User: The target is a DUF4426 domain-containing protein from Gammaproteobacteria.

Target sequence: MANPVIADSMIPEARVMDQEPVQLGSYQIYFSAFNSTFIPPSVAEQYNLRRGGRYGIVNIAIRDVAAGDMGKAVTGRISGHTMNLLTQKTNLQFSEVTEGSAIYYLADFKFSDEELLKFAIDVTPQGSSRSETLRFEQTFYK

Starting minibinder sequence: ENEIVYFEVDGKKYAIEFHDKSAQVPGVSEDEERLFFFVEGLNVEIRYFKGQKDLALELAKKIIEEVNKRQ

Predicted complex (target, then binder):
């Protein structure tokens, strides 16, 4: 029985917090949702996003992997809504953000502390005749 | 209230938010804390043990600087 203890657990570890991407042909669609206070203030100001303890952000990115294993960031059409447990829907308004070679889409939404929200987001990559609907849910804390 | 440390690189102001109530998070031990930041479309979490907050903050700053250099 040899189970070596590996890794110095005293060292901080970083990871990117995304859901597993959804596949649509050669496109991979990455998505995440998080508190708006994570957004750089300069990005929030530039794109008129609400930033504060009662607002969240949805982030969508599309990569076309036909060109290789890392793929290319591509544009697309993004629309969708949140739904709470009372089945009340609130539409999401996405802004396209470009930073260097990165292209991503941000939308803000309001939430109450400990609120579970369900997301339905339609994504149509530029040049694609097909769309994908992302569905996920997440609880948000002030 | 979560603590937020602001960090500026090339005129861009970033936010690094500390979450020190990790006992309420599945998969994170009571001895661990987390920080979060968003850079170029990436939502990043750094997990660290209590007492390593300064090291975690330095790592966050290095990641932000490195990502900005590659653009």
């Amino acid at each position: 029985m040899a189970n070596p203890v590996i890794a110095d657990s005293m060292i901080p570890e970083a990871r990117v917090m995304d859901q597993e991407p959804v596949q649509l042909g050669s496109y991979q669609i990455y998505f995440s949702a998080f508190n708006s206070t994570f957004i750089p203030p300069s990005v929030a100001e530039q794109y008129n996003l609400r930033r504060g303890g009662r607002y969240g952000i949805v982030n969508i990115a599309i990569r076309d992997v036909a060109a290789g294993d890392m793929g290319k960031a591509v544009t697309g059409r993004i629309s969708g809504h949140t739904m709470n447990l009372l089945t009340q829907k609130t539409n999401l308004q996405f802004s396209e953000v470009t930073e260097g070679s990165a292209i991503y889409y941000l939308a803000d939404f309001k939430f109450s502390d400990e609120e579970l929200l369900k997301f339905a987001i339609d994504v149509t990559p530029q040049g694609s005749s097909r769309s994908e609907t992302l569905r996920f849910e997440q609880t948000f804390y002030k | 209230e979560n603590e937020i440390v602001y960090f500026e690189v090339d005129g861009k102001k970033y936010a690094i938010e500390f979450h020190d109530k990790s006992a309420q998070v599945p998969g994170v031990s009571e001895d661990e804390e987390r920080l979060f930041f968003f850079v170029e479309g990436l939502n990043v979490e750094i997990r660290y043990f209590k007492g390593q907050k300064d090291l975690a903050l330095e790592l966050a700053k290095k990641i932000i600087e490195e990502v900005n250099k590659r653009q």

Advisor: All structures here, and all verdicts on whether a change helps, hurts or preserves binding, are computed rather than measured.

User: Is the R34H+E40G+R47K+F49L variant worth synthesizing if my goal is tighter binding?

Advisor: No, it is predicted to bind worse than the starting design. Loop residue E40 rests against target E99, which glycine only grazes. On strand 4, K47 keeps the backbone hydrogen bond to target E13, and L49 still meets target S9 and M10. Position 34 makes no lasting contact either way. Reduced packing may explain the loss.

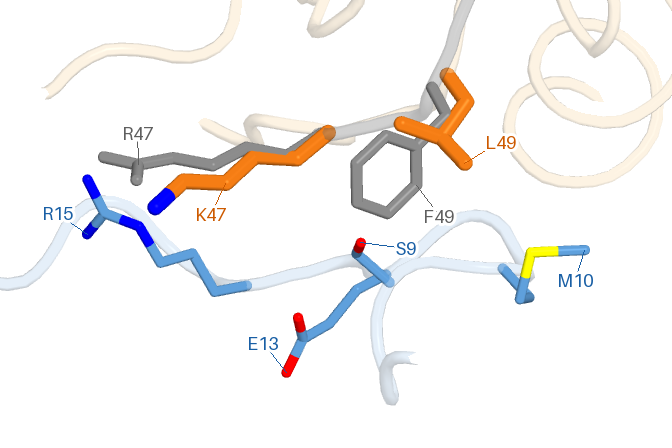
R47K and F49L beside target S9, M10, E13 and R15, with old side chains gray, new ones orange and target residues blue. Throughout, dashed lines are the polar contacts of just the one model drawn; a bond that most other predictions lack is treated as absent in the text.

User: Is E17L+E40A+L42F+R47L a stronger binder than the running best?

Advisor: No, it is predicted to be much weaker. On strand 2, leucine cannot make E17's hydrogen bond to target T37. On strand 4, F42 loses L42's contact with target V16, and A40 in the preceding loop hardly reaches target E99. L47 removes a positive charge near target R15, but any benefit is outweighed.

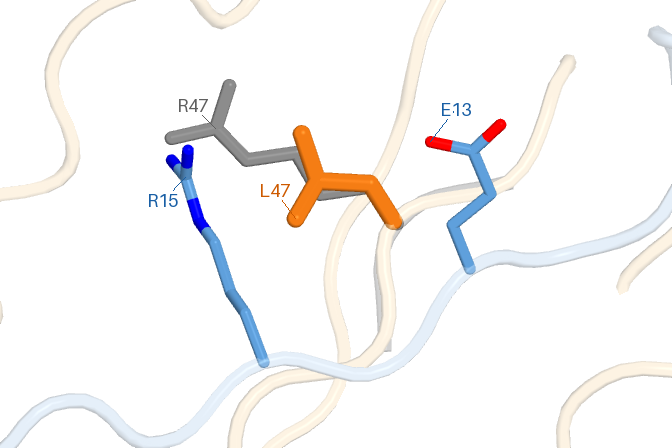
R47L beside target E13 and R15.

User: Is E17N+A23F+G27D predicted to strengthen or weaken binding?

Advisor: It is predicted to strengthen it, and becomes the running best. N17 hydrogen-bonds to both the side chain and backbone of target T37, plausibly because its amide can donate as well as accept. Loop residue A23 has no steady partner, whereas F23 lies against target M17, A33, F34 and F38, a hydrophobic patch suited to a ring. Position 27 stays off the interface. Either N17 or F23 could drive the gain.

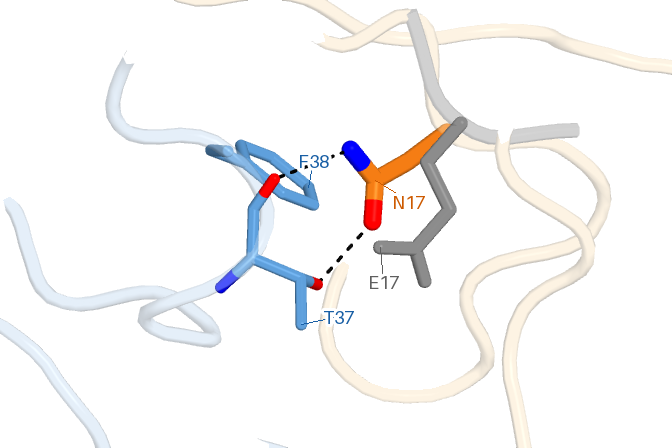
E17N beside target T37 and F38.

User: Would I4Q+K12S+E45V be a step backward?

Advisor: Yes, a large predicted one, with no reliable bound arrangement. In the running best, I4 on strand 1 touches target T37, while K12 on strand 2 and E45 on strand 4 form salt bridges with target E99 and R15, respectively. Neutral replacements cannot keep those charge pairs, which may contribute.

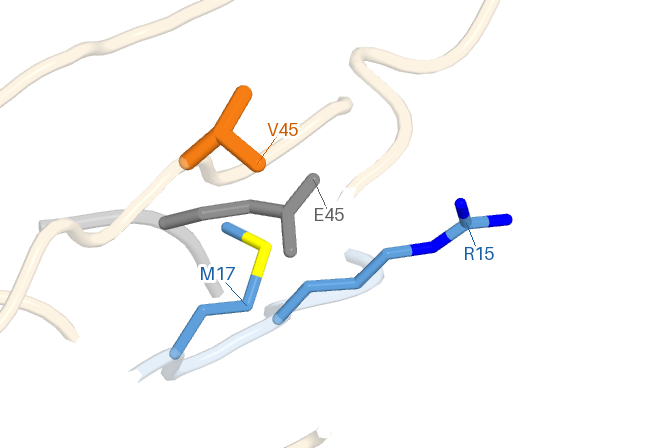
E45V beside target R15 and M17.

User: Is F38Y+V44I+L59F+Q71M worth making for tighter binding?

Advisor: No, it is expected to bind worse. On strand 3, the binder's Y38 keeps the ring contacts with target F34, F38, I39 and Y104 and adds a hydrogen bond to target N59. F59 in the helix extends from target P12 to E13 and A14, terminal M71 meets target E99, and I44 remains peripheral. These gains don't explain the result, though the binder's K13 and F49 do lose contact with target P41 and M10, respectively.

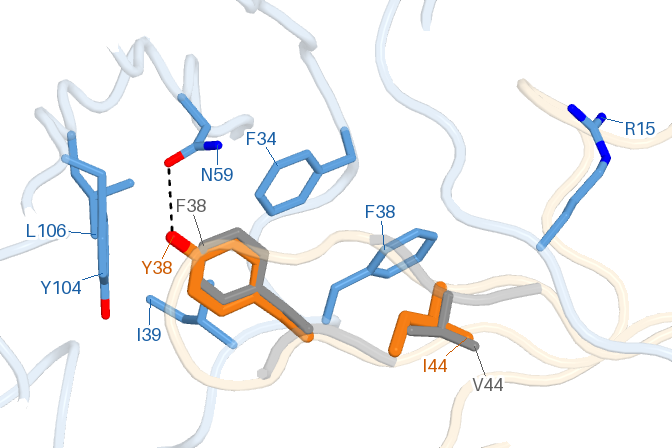
F38Y and V44I beside target R15, F34, F38, I39, N59 and Y104.

User: Does I4V+L55M bind more strongly than the running best?

Advisor: No, the prediction is equivalent, so neither change is kept. The shorter V4 only brushes target T37, and M55 in the helix covers target P12 as leucine does. Both sites seem to tolerate a similar hydrophobic residue. The salt bridge from binder K12 to target E99 also disappears, suggesting it is dispensable.

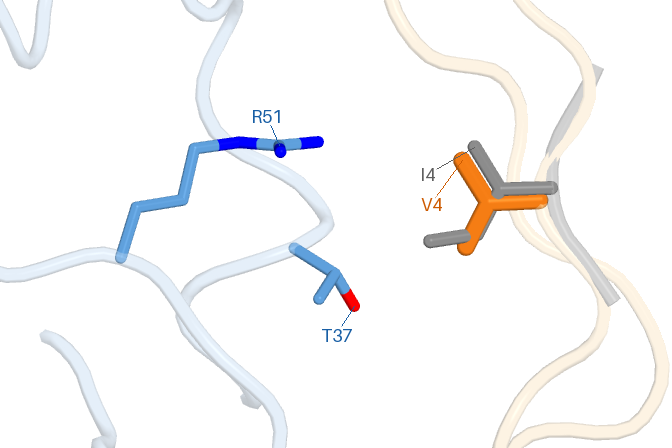
I4V beside target T37 and R51.

User: Should I4T+Y6V+Y14I+F36I strengthen or weaken binding?

Advisor: It is predicted to weaken it greatly, and the model cannot place the binder convincingly. In the running best, this face of the sheet sets I4 against target T37, Y6 against target P41 and R51, Y14 against target P40, and F36 against target M17 and F38. Aromatic rings suit proline surfaces, and replacing them with smaller branched residues probably leaves gaps.

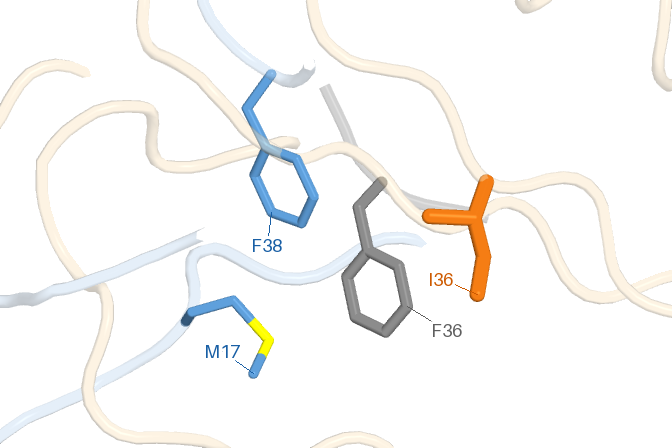
F36I beside target M17 and F38, with the variant laid onto the earlier design's pose.

User: Would N17E+F38D+Q52H set the binder back?

Advisor: Yes, severely in the prediction, with no trustworthy complex emerging. The changes remove the N17 amide that bonds to target T37 and the loop glutamine that bonds to the backbone of target M10. My main suspect is F38D, which puts a charge where the binder's ring nestles among target F34, F38, I39 and Y104, but it is not tested alone.

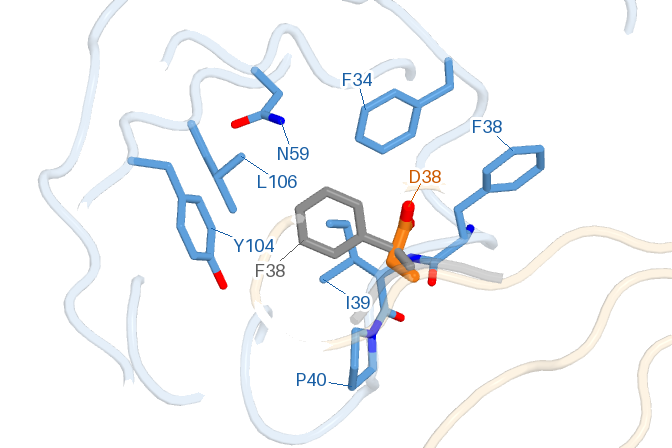
F38D beside target F34, F38, I39, N59 and Y104, with the variant laid onto the earlier design's pose.

User: Is K21E+A56I worth synthesizing?

Advisor: No, predicted binding is far worse, and where the binder sits becomes uncertain. Loop residue K21 lies along target Y141, and A56 in the helix sits against target P12. Reversing the charge could disturb the first contact, or isoleucine could crowd the second.

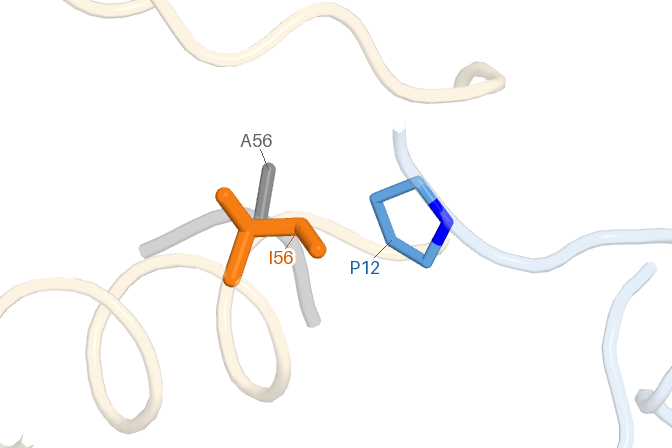
A56I beside target P12.

User: Is E1D+I63Y stronger than the running best?

Advisor: Yes, it is predicted to be stronger, and both changes carry forward. In the helix, I63 scarcely reaches target A14, while the longer tyrosine settles against it, perhaps filling spare room. At the N-terminus, D1 turns a glancing contact with target K142 into a backbone hydrogen bond. Their separate contributions are unknown.

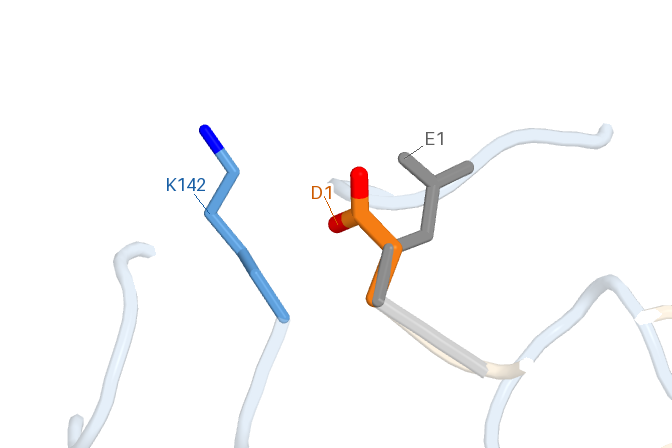
E1D beside target K142.

User: Which way is K21E+F23W+E40Y predicted to move binding?

Advisor: Toward weaker predicted binding. E21 loses target Y141, and W23 loses phenylalanine's hold on target M17, F34 and F38. Neighboring binder residue D20 also lets go, suggesting that the loop shifts, perhaps because tryptophan fits poorly. Y40 leans on target E99 in place of a backbone hydrogen bond.

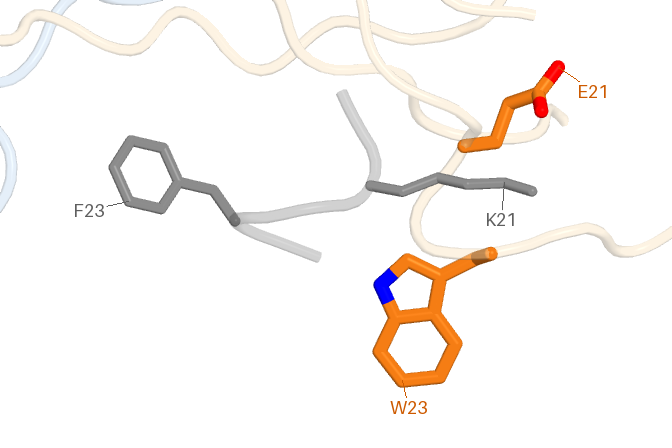
F23W and K21E, with the old binder laid onto the new pose and no target residue near enough to draw.

User: Would K13E+E40A+N68L+R70L be a step backward?

Advisor: No, it is a predicted step forward and the new running best. A40 keeps the backbone hydrogen bond to target E99 and fits against it, possibly helped by losing a like charge. E40A also appears in an earlier losing variant, so context matters. Late in the helix, L68 and L70 make faint new contacts with target E99 and S101, while E13 on strand 2 loosens lysine's contact with target P41. Binder Y14 and Q71 gain hydrogen bonds to target E99 and S101, respectively, and the binder's F38 gains a backbone bond to the target's F38.

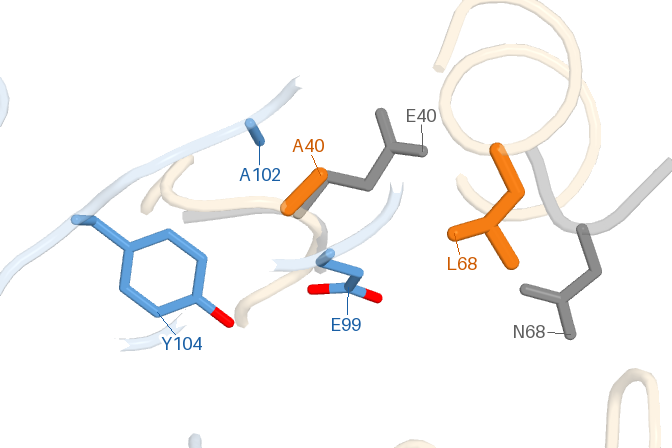
E40A and N68L beside target E99, A102 and Y104.

User: Is F23V+E45Y worth making if I want tighter binding?

Advisor: No, it is expected to bind much worse. V23 still touches target M17 and F38 but falls short of target F34 and F140, which phenylalanine reaches. Y45 keeps the backbone pairing with target R15 and lies against it, but has no negative charge to complement it. Either change could be costly.

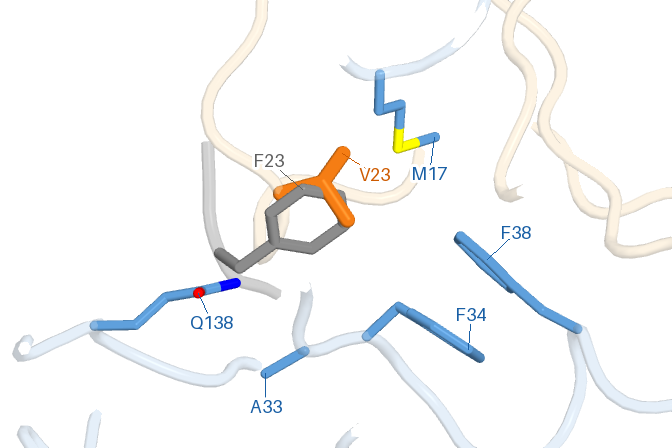
F23V beside target M17, A33, F34, F38 and Q138, with the old binder laid onto the new pose.

User: Is F36L+L68I a stronger binder than the running best?

Advisor: No, it is modelled as far weaker. L36 on strand 3 still meets target M17 and F38, and I68 skims target E99 as leucine does, so the direct contacts explain little. The backbone bond between the binder's F38 and the target's F38 disappears, hinting that the ring at 36 may help seat the sheet.

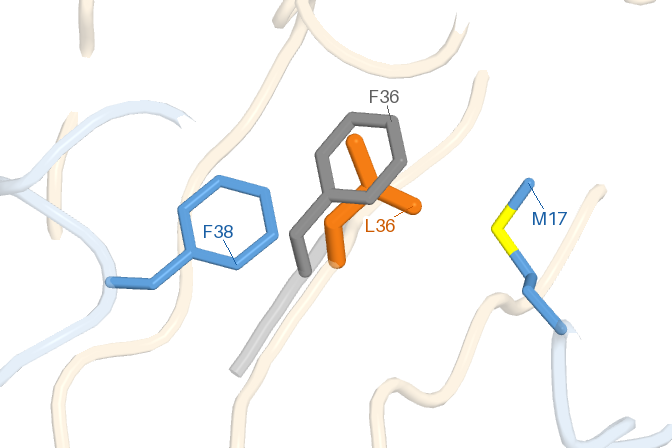
F36L beside target M17 and F38.

User: Is L42P+E45D+L59F predicted to strengthen or weaken binding?

Advisor: It is predicted to weaken it sharply, leaving no dependable docking. L42 only brushes target V16, but proline there could distort strand 4, which pairs with the target's backbone. D45 shortens a side chain lying on target M17 and favors strands less. F59 adds bulk over target P12. The blame cannot be divided.

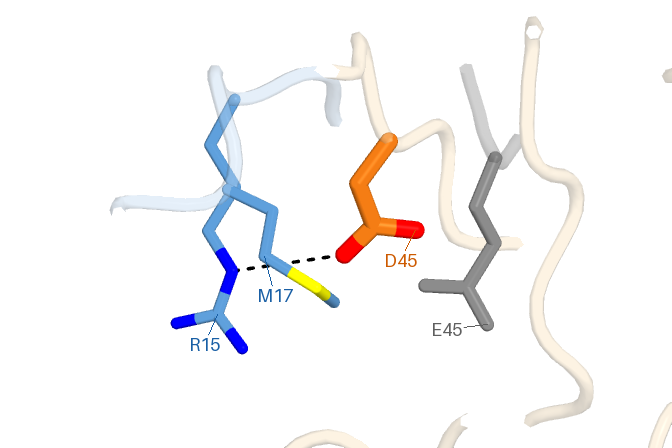
E45D beside target R15 and M17.

User: Would N17E+S22L+R47K+L68N be a step backward?

Advisor: Yes, predicted binding worsens greatly. E17 still bonds to the side chain of target T37 but loses its backbone. L22 gives up serine's backbone bond to target Y141, and nearby binder F23 slips off target F38. K47 sits only loosely by target P12 and E13, and N68 loses the faint touch on target E99. The lost hydrogen bonds are a plausible cause.

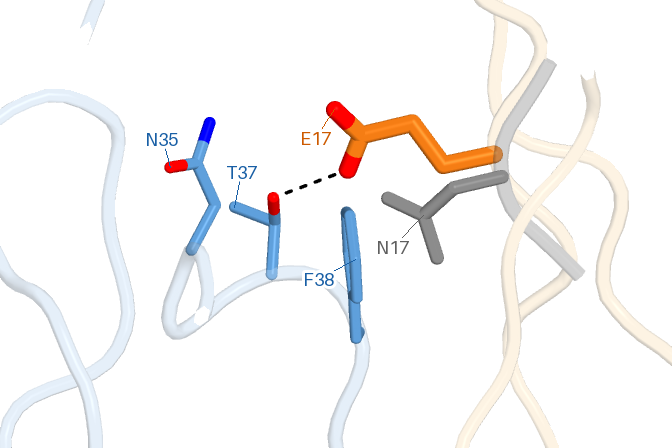
N17E beside target N35, T37 and F38.

User: Which design is best overall, and what does this target want?

Advisor: The best carries E1D+K13E+E17N+A23F+G27D+E40A+I63Y+N68L+R70L. It is predicted to bind far better than the start, with a confidently modelled interface.

Final sequence: DNEIVYFEVDGKEYAINFHDKSFQVPDVSEDEERLFFFVAGLNVEIRYFKGQKDLALELAKKYIEEVLKLQ

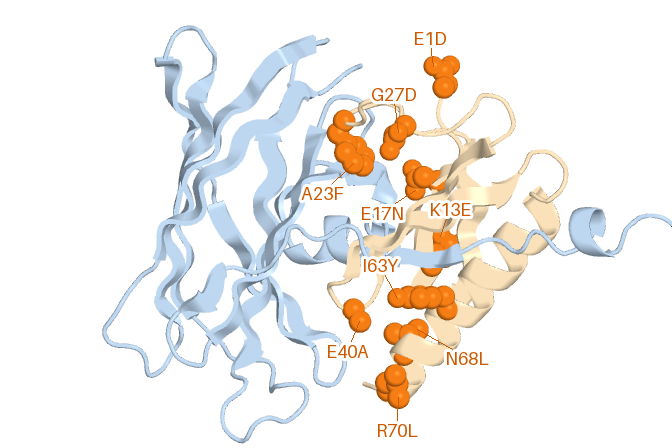
The final complex, with the target pale blue, the binder pale orange and side chains that differ from the start as orange spheres.

The predictions favor a binder strand whose N43 and E45 pair with the backbone of target M17 and R15, alongside phenylalanines at binder positions 23, 36 and 38 covering the hydrophobic surface around target M17, F34 and F38. They favor asparagine at binder 17 for target T37, tyrosines at 6 and 14 over target P41 and P40, and a small residue at 40 beside target E99. On the helix, they favor leucines at 55 and 59 against target P12, with methionine tolerated at 55, and tyrosine at 63 against target A14.

They disfavor variants that resize or replace those phenylalanines, replace E45, put proline in the pairing strand or enlarge A56. Every variant combines changes, so these preferences are inferences, and extra contacts alone do not guarantee better predicted binding.